Our target was the pyridoxal phosphate homeostasis protein from Spirochaetota: MAQIAENLKTILNKIREIEKKADRAENTVKLVAVSKFHPAEAVIEAASAGQNLFGENRVQEAAAKFDEIRAKGINLDLHIIGSLQRNKVKEAVRIASCIESVDRIELLEEIEKQAAKINKSIEVLFEVHTGEDSKAGFTSEEDLTLAIERCAKGDFPHITPKGFMTMAPFTEDKELVRKSFVTLRELREKFQKTFPALDLCELSMGMSGDYDIAIEEGSTIVRIGTAIFGERVY

We began with this 76-residue minibinder: QKTEDEKIDEAQELIEQIFKVGHALNEENIDELRELLRRLKNALKGRRYILRQYDYEEYAFIRGLMIEYAGEDIEQ

Predicted structure:
């Protein structure tokens, strides 16, 4: 459908405009097209329009969808961006190039175990709680430091830590939203200095309601769904 | 005894079913929607962070259904 291609163009143009206004280099911000609840055909249409990077929340849906797409010879990058239960890690590691939602050390251990079994390297982002009510992500800087330290020491040879992810508070108060993103950026700078051998370059922050603020504050990945794929088809 | 992982899976499955039924809502499935919304409300007690996986438009859709068909605003 031509609508997905037009929606992609519109969103990408908005991202480029915000990069320019924020005095950032063009194409610094990557778009994750969030394809949850949309069929494989919608993903294929977005891919035909040039989108290579997709995000999914639920591993079972993602596996069925992307196995279908890949069986057609179409190879796309997939990030798992939703809460990841231990019992879903095997499939997540099989299908994804990055898990953005690492929120505990035990999850790293399971990711490493499953990645080693299939001799696959996988990128991770550490999800950090920055002010939203849910308490999703790491809430203890001490636990986060331990997790990153173990990566730096080589405890997880199949895991490449690439940075951080957060979700801002669900609020109309733009100052609270901005503070959330600033917190994540400052944490990255701190940890990059503490662990200089790692490349903690990614800030995955900004969604439909706040990606403009996120880009202004240094986001490298924004995650956008409905504006690209339209309303769900059921 | 359900584990925390199983409770999270249940809530996510309910949300998926609510999107499906709510986007195809008619007089024949409205009672099904009401029951799904009731179950979601219970499943989200202490786990509202699950809703943060969804963008604002998706969240607003669920919230609107809760208000209209379950008589409750999940923000309250």
């Amino acid at each position: 459908m031509a609508q997905i291609a037009e929606n992609l163009k519109t969103i990408l143009n908005k991202i480029r405009e915000i990069e320019k206004k924020a005095d950032r280099a063009e194409n610094t911000v990557k778009l994750v097209a969030v394809s949850k609840f949309h069929p494989a055909e919608a993903v294929i249409e977005a891919a035909s329009a040039g989108q290579n990077l997709f995000g999914e929340n639920r591993v079972q849906e993602a596996a069925a969808k992307f196995d279908e797409i890949r069986a057609k010879g179409i190879n796309l990058d997939l990030h798992i961006i939703g809460s990841l239960q231990r019992n879903k890690v095997k499939e997540a590691v099989r299908i994804a190039s990055c898990i953005e939602s690492v929120d505990r050390i035990e999850l790293l251990e399971e990711i490493e175990k499953q990645a080693a079994k299939i001799n696959k390297s996988i990128e991770v982002l550490f999800e950090v709680h920055t002010g939203e009510d849910s308490k999703a992500g790491f809430t203890s800087e001490e636990d986060l430091t331990l997790a990153i330290e173990r990566c730096a020491k080589g405890d997880f040879p199949h895991i490449t830590p690439k940075g951080f992810m957060t979700m801002a508070p669900f609020t109309e108060d733009k100052e609270l939203v901005r503070k959330s993103f600033v917190t994540l950026r400052e944490l990255r700078e701190k940890f990059q200095k503490t662990f200089p051998a790692l490349d903690l370059c990614e800030l995955s922050m900004g969604m439909s309601g706040d990606y403009d603020i996120a880009i202004e504050e240094g986001s490298t990945i924004v995650r956008i769904g409905t504006a690209i794929f339209g309303e769900r088809v059921y | 005894q359900k584990t925390e992982d199983e409770k999270i899976d249940e809530a996510q499955e309910l949300i998926e079913q609510i999107f499906k039924v709510g986007h195809a809502l008619n007089e024949e499935n409205i009672d099904e929607l009401r029951e799904l919304l009731r179950r979601l409300k219970n499943a989200l007690k202490g786990r509202r962070y699950i809703l943060r996986q969804y963008d604002y438009e998706e969240y607003a859709f669920i919230r609107g259904l809760m208000i209209e068909y379950a008589g409750e605003d999940i923000e309250q």

The site lay mostly in the target's loops. It offered positive charges at K36, R58, R86, K88 and R104, nonpolar surfaces at F37, M167, F170 and Y234, and polar groups at N57, E127, S208 and T226. Every structure and outcome here was computed, and none should be taken as a laboratory measurement.

Each round made substitutions in the reference, the best binder up to that point.

## Round 1: D5E and E16S

Both substitutions fell in helix 1. The starting binder could not be placed reliably on the target, so D5 and E16 had no assignable partners. The variant was predicted to bind worse. Its placement was also uncertain, leaving no contacts to explain why.

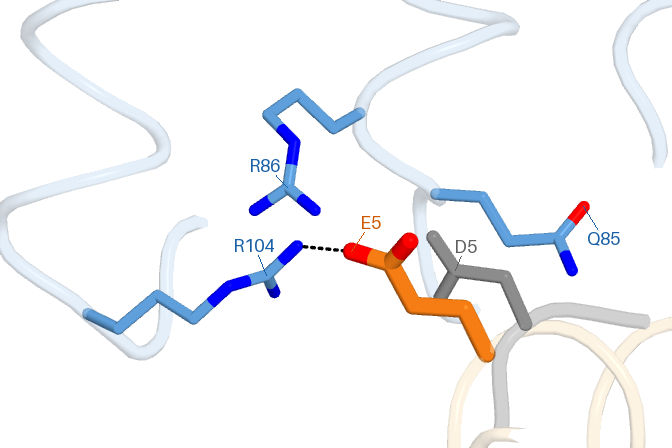
D5E, with the old side chain gray, the new one orange, and target residues Q85, R86 and R104 blue. Each close-up shows one of several predicted models, with close polar atoms joined by dashes; the description keeps to bonds found in a majority of the models.

## Round 2: Q53N and D55Y

Binder Q53 sat in helix 3 and D55 in the following loop, likewise without defined partners. The modelled interaction became far stronger, and this design became the reference.

It now had a convincing position. N53 lay against target M167 and hydrogen-bonded to the backbone of A168, while Y55 met target K36, F37 and N57. The ring probably supplied packing surface, and the shorter amide may have suited the backbone's position, but neither was tested alone.

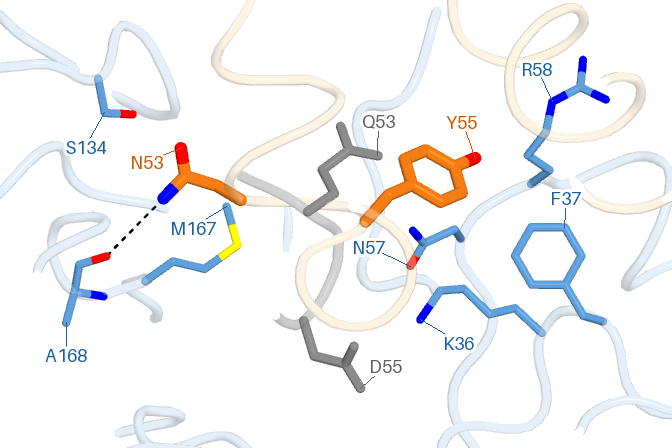
Q53N and D55Y near target K36, F37, N57, M167 and A168, with the old binder laid onto the new pose.

## Round 3: D5E and I18V

Binder D5 touched target Q85, hydrogen-bonded to the R86 backbone and formed a salt bridge with R104. Binder I18 had no consistent partner. The pair was predicted to be helpful, and both were carried forward.

E5 kept those contacts, added a salt bridge to R86 and packed against both arginines. Elsewhere, binder Q12 moved its hydrogen bond from target Q85 to the S83 backbone, Y56 gained target G209, and E16 lost a bridge to target R58. Glutamate's reach plausibly mattered once the binder was seated, unlike in round 1, though V18 may have contributed.

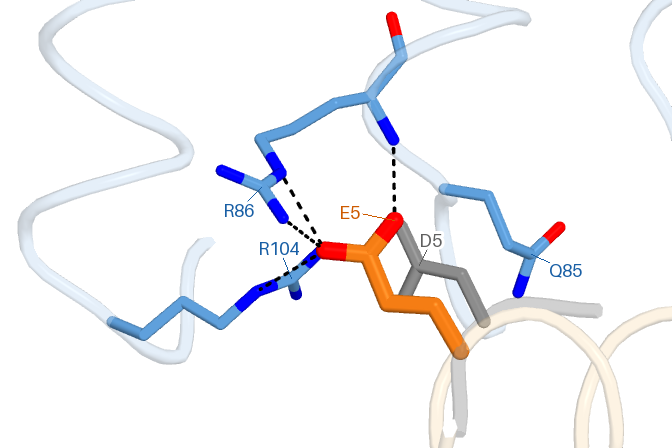
D5E beside target Q85, R86 and R104.

## Round 4: Y49W and Y54K

Y49 rested on target S134, K135 and A136. Y54 nestled among target G82, S83, E127, A136 and M167, hydrogen-bonding to E127. These substitutions were expected to hurt badly.

W49 kept the same neighbours. K54 retained M167 and a backbone bond to target N57, bridged to E127 and bonded to the target's I81 backbone, but lost most of the packing. A salt bridge apparently could not replace the ring, although the bulkier W49 may share the blame.

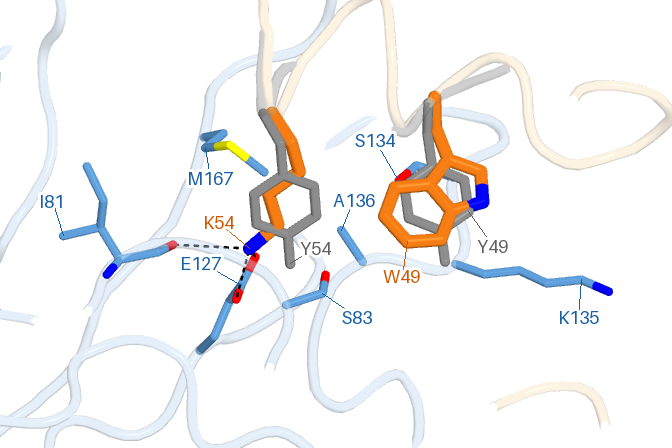
Y54K and Y49W among target I81, E127, S134, K135, A136 and M167.

## Round 5: Y49D and Y54I

The same tyrosines, both touching target A136, became an acid and a branched hydrophobe. Predicted binding was far worse, and the binder lost its reliable placement. Together with round 4, this suggested that at least one tyrosine was important.

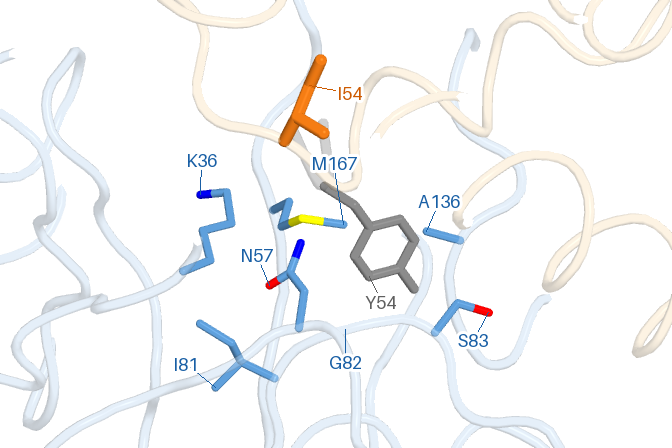
Y54I laid onto the earlier design's pose, near target G82, S83, A136 and M167.

## Round 6: E16Q and E58L

Binder E16 touched target F37 and R58, close to the like-charged E61. Binder E58 bridged to target K36 and also touched F37. The modelled interaction weakened sharply, with no dependable arrangement left. Losing the K36 bridge may have outweighed any relief from repulsion.

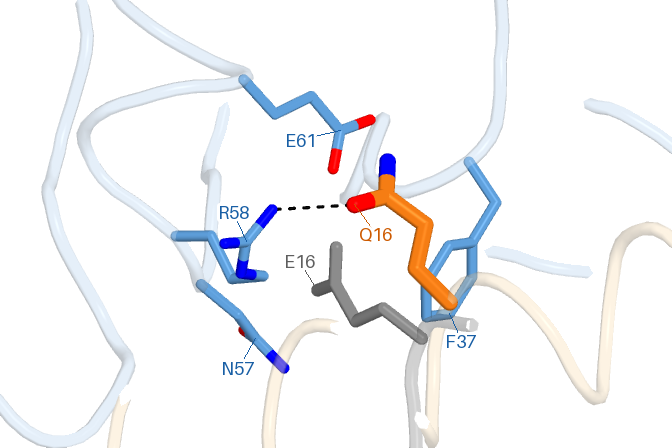
E16Q near target F37, R58 and E61.

## Round 7: A24D and E57N

A24 touched target Y234. Binder E57 hydrogen-bonded to target S208 and T226 and to the backbones of G225 and T226. The pair was predicted to be very harmful.

Both new residues only grazed the target, and binder N53, Y55 and Y56 lost contacts too. Asparagine was probably too short for donors that suited a carboxylate, though D24 could also have cost something.

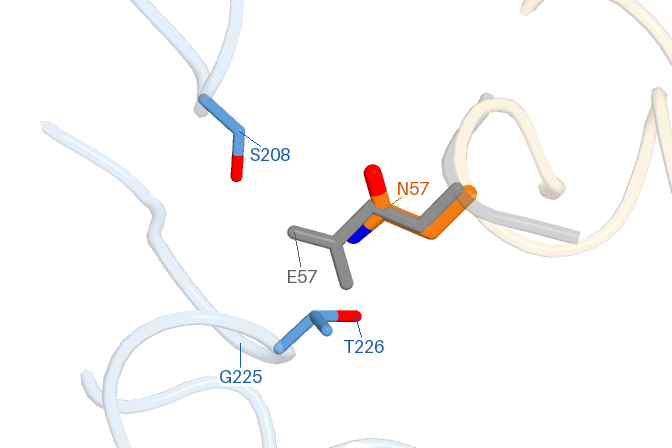
E57N beside target S208, G225 and T226.

## Round 8: Q12L and Y56N

Q12 lay against target R58 and S83, bonding to the latter's backbone, while Y56 covered target F170, M207 and G209. This variant was predicted to bind worse.

L12 kept only R58, and N56 only F170. The missing hydrogen bond and reduced packing were both plausible causes, despite a restored bridge from E16 to target R58.

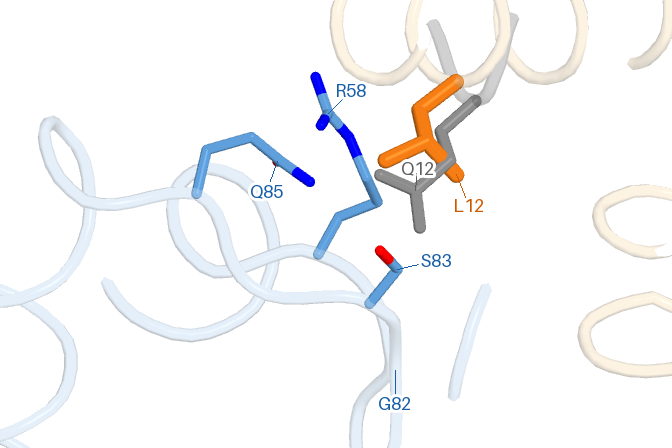
Q12L near target R58, S83 and Q85.

## Round 9: H23F and Y55D

H23 leaned on target Y234, and Y55 on target K36, F37 and N57. Replacing them was expected to hurt greatly. The binder no longer had a trustworthy position, consistent with Y55 helping to seat it, though H23F was not separated out.

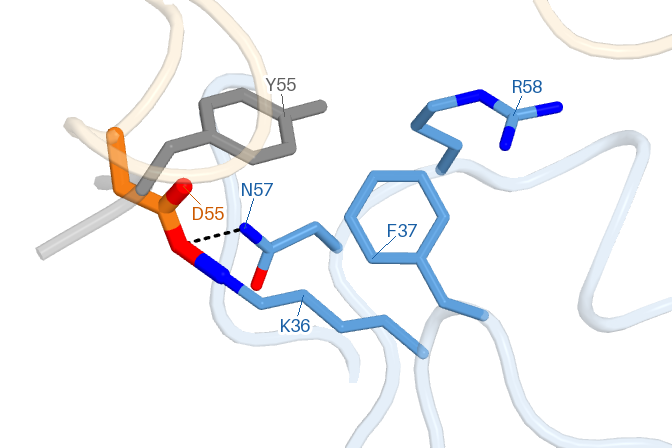
Y55D beside target K36, F37 and N57.

## Round 10: Q12T and N53E

Both original amides bonded to the target's backbone, Q12 at S83 and N53 at A168. The modelled interaction became much weaker.

Both bonds vanished. T12 kept target R58, while E53 kept target M167 and bonded to S134 instead. The amides' fit to the backbone seemed hard to replace.

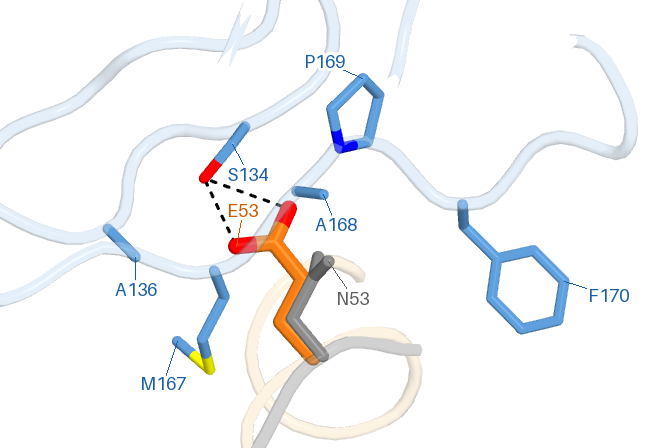
N53E among target S134, M167, A168 and F170.

## Round 11: D9E and E57Q

D9 bridged to target R58 and K88 and touched Q85, while binder E57 engaged target S208, G225 and T226. The prediction was for far worse binding.

E9 still touched K88 but lost that bridge, and Q57 retained only a bond to T226. Since glutamine matches glutamate in length, charge may have mattered at position 57, with the lost K88 bridge another candidate.

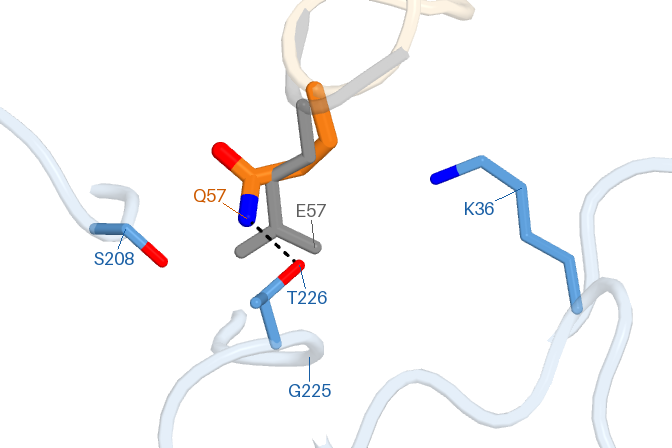
E57Q near target K36, S208, G225 and T226.

## Round 12: E5Q and A24Y

E5 paired with target R86 and R104, and A24 touched target Y234. These substitutions were predicted to be harmful.

Q5 held only R104, through packing and a hydrogen bond, while Y24 found no additional partner. The missing negative charge was the likelier explanation.

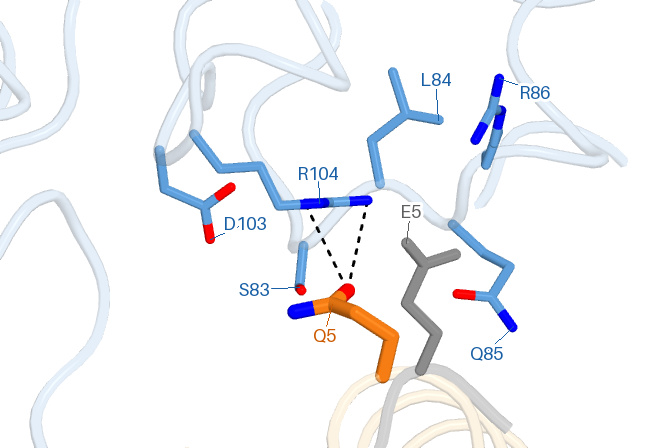
E5Q beside target Q85, R86 and R104.

## Round 13: E5Q and E57G

One glutamate faced target R86 and R104, the other target S208, G225 and T226. Without them, the modelled interaction was far weaker, and the binder's position became uncertain. The larger penalty than in round 12 pointed toward E57G, which removed a side chain and may have loosened helix 4.

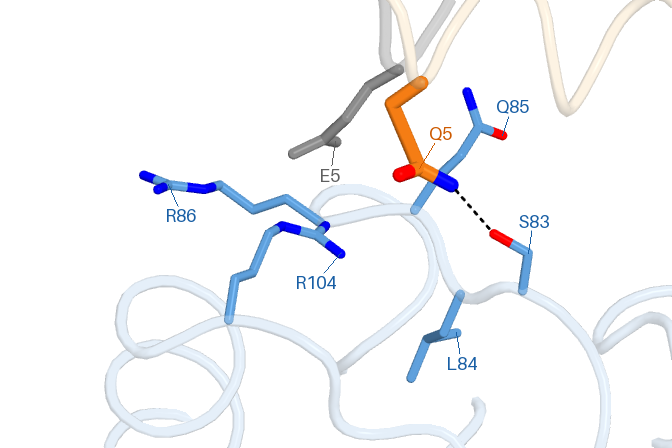
E5Q with target S83, L84, Q85, R86 and R104.

## Round 14: E13D and Y59W

E13 bridged to target R58, and Y59 rested on target F170. The pair was predicted to be harmless but brought no gain, so the reference stayed. D13 and W59 kept those contacts, suggesting tolerance for a shorter acid and a larger ring, although Y56 slipped off target G209.

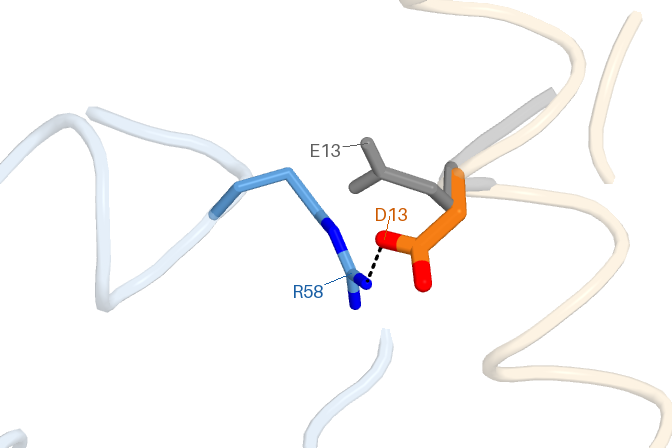
E13D beside target R58.

## Round 15: F19Y and Y56F

F19 touched target F37, and Y56 covered target F170, M207 and G209. Predicted binding was about the same, and neither substitution was kept. Y19 still met F37, while F56 retained F170 and G209. The rings seemed to matter more than the hydroxyls.

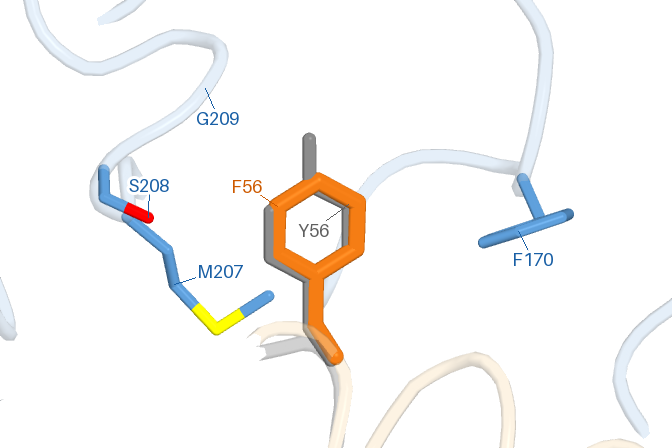
Y56F near target F170, M207 and G209.

## Round 16: E16S and Y55D

E16 lay against target F37 and R58, and Y55 against target K36, F37 and N57. The variant was predicted to bind far worse and could not be placed with confidence. As in round 9, restoring D55 was the natural suspect, though every variant changing E16 had also fared worse.

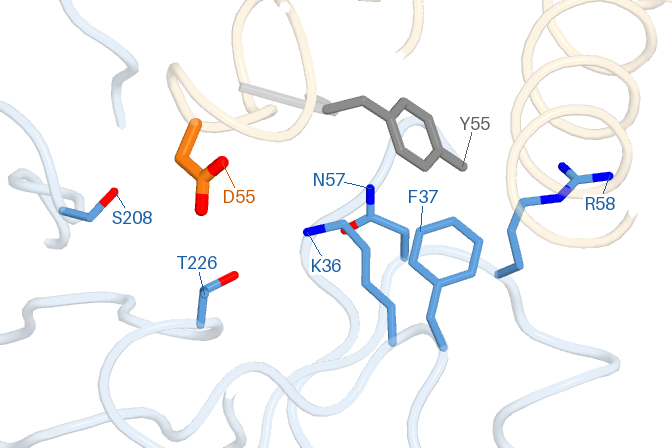
Y55D laid onto the earlier design's pose, near target K36, F37, N57 and R58.

## What the predictions favored

The best design came from round 3, carried D5E, I18V, Q53N and D55Y, and was predicted to bind far better than the start: QKTEEEKIDEAQELIEQVFKVGHALNEENIDELRELLRRLKNALKGRRYILRNYYYEEYAFIRGLMIEYAGEDIEQ

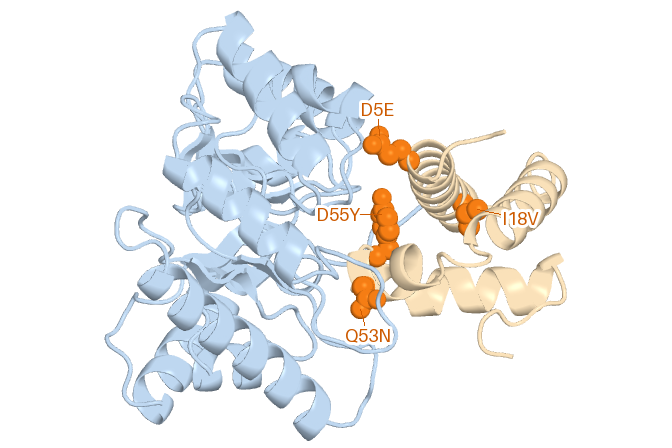
The final complex, with the target pale blue, the binder pale orange and side chains that differ from the start as orange spheres.

Its confidently modelled interface centered on binder positions 53 to 58. Because substitutions came in pairs, each preference remained an inference. The predictions favored a short amide at 53 for the target's A168 backbone, tyrosine at 54 beside target E127, and tyrosine at 55 against target F37. They favored an aromatic ring at 56 on target F170, glutamate at 57 for target S208 and T226, and an acid at 58 facing target K36.

Along helix 1, they favored E5 and D9 opposite the target's basic residues, and Q12 reaching the target's S83 backbone. Conservative changes at binder positions 13, 19, 56 and 59 were tolerated. The changes to avoid, by these predictions, were neutralizing the key acids, replacing the backbone-binding amides and stripping the rings from positions 54 to 56.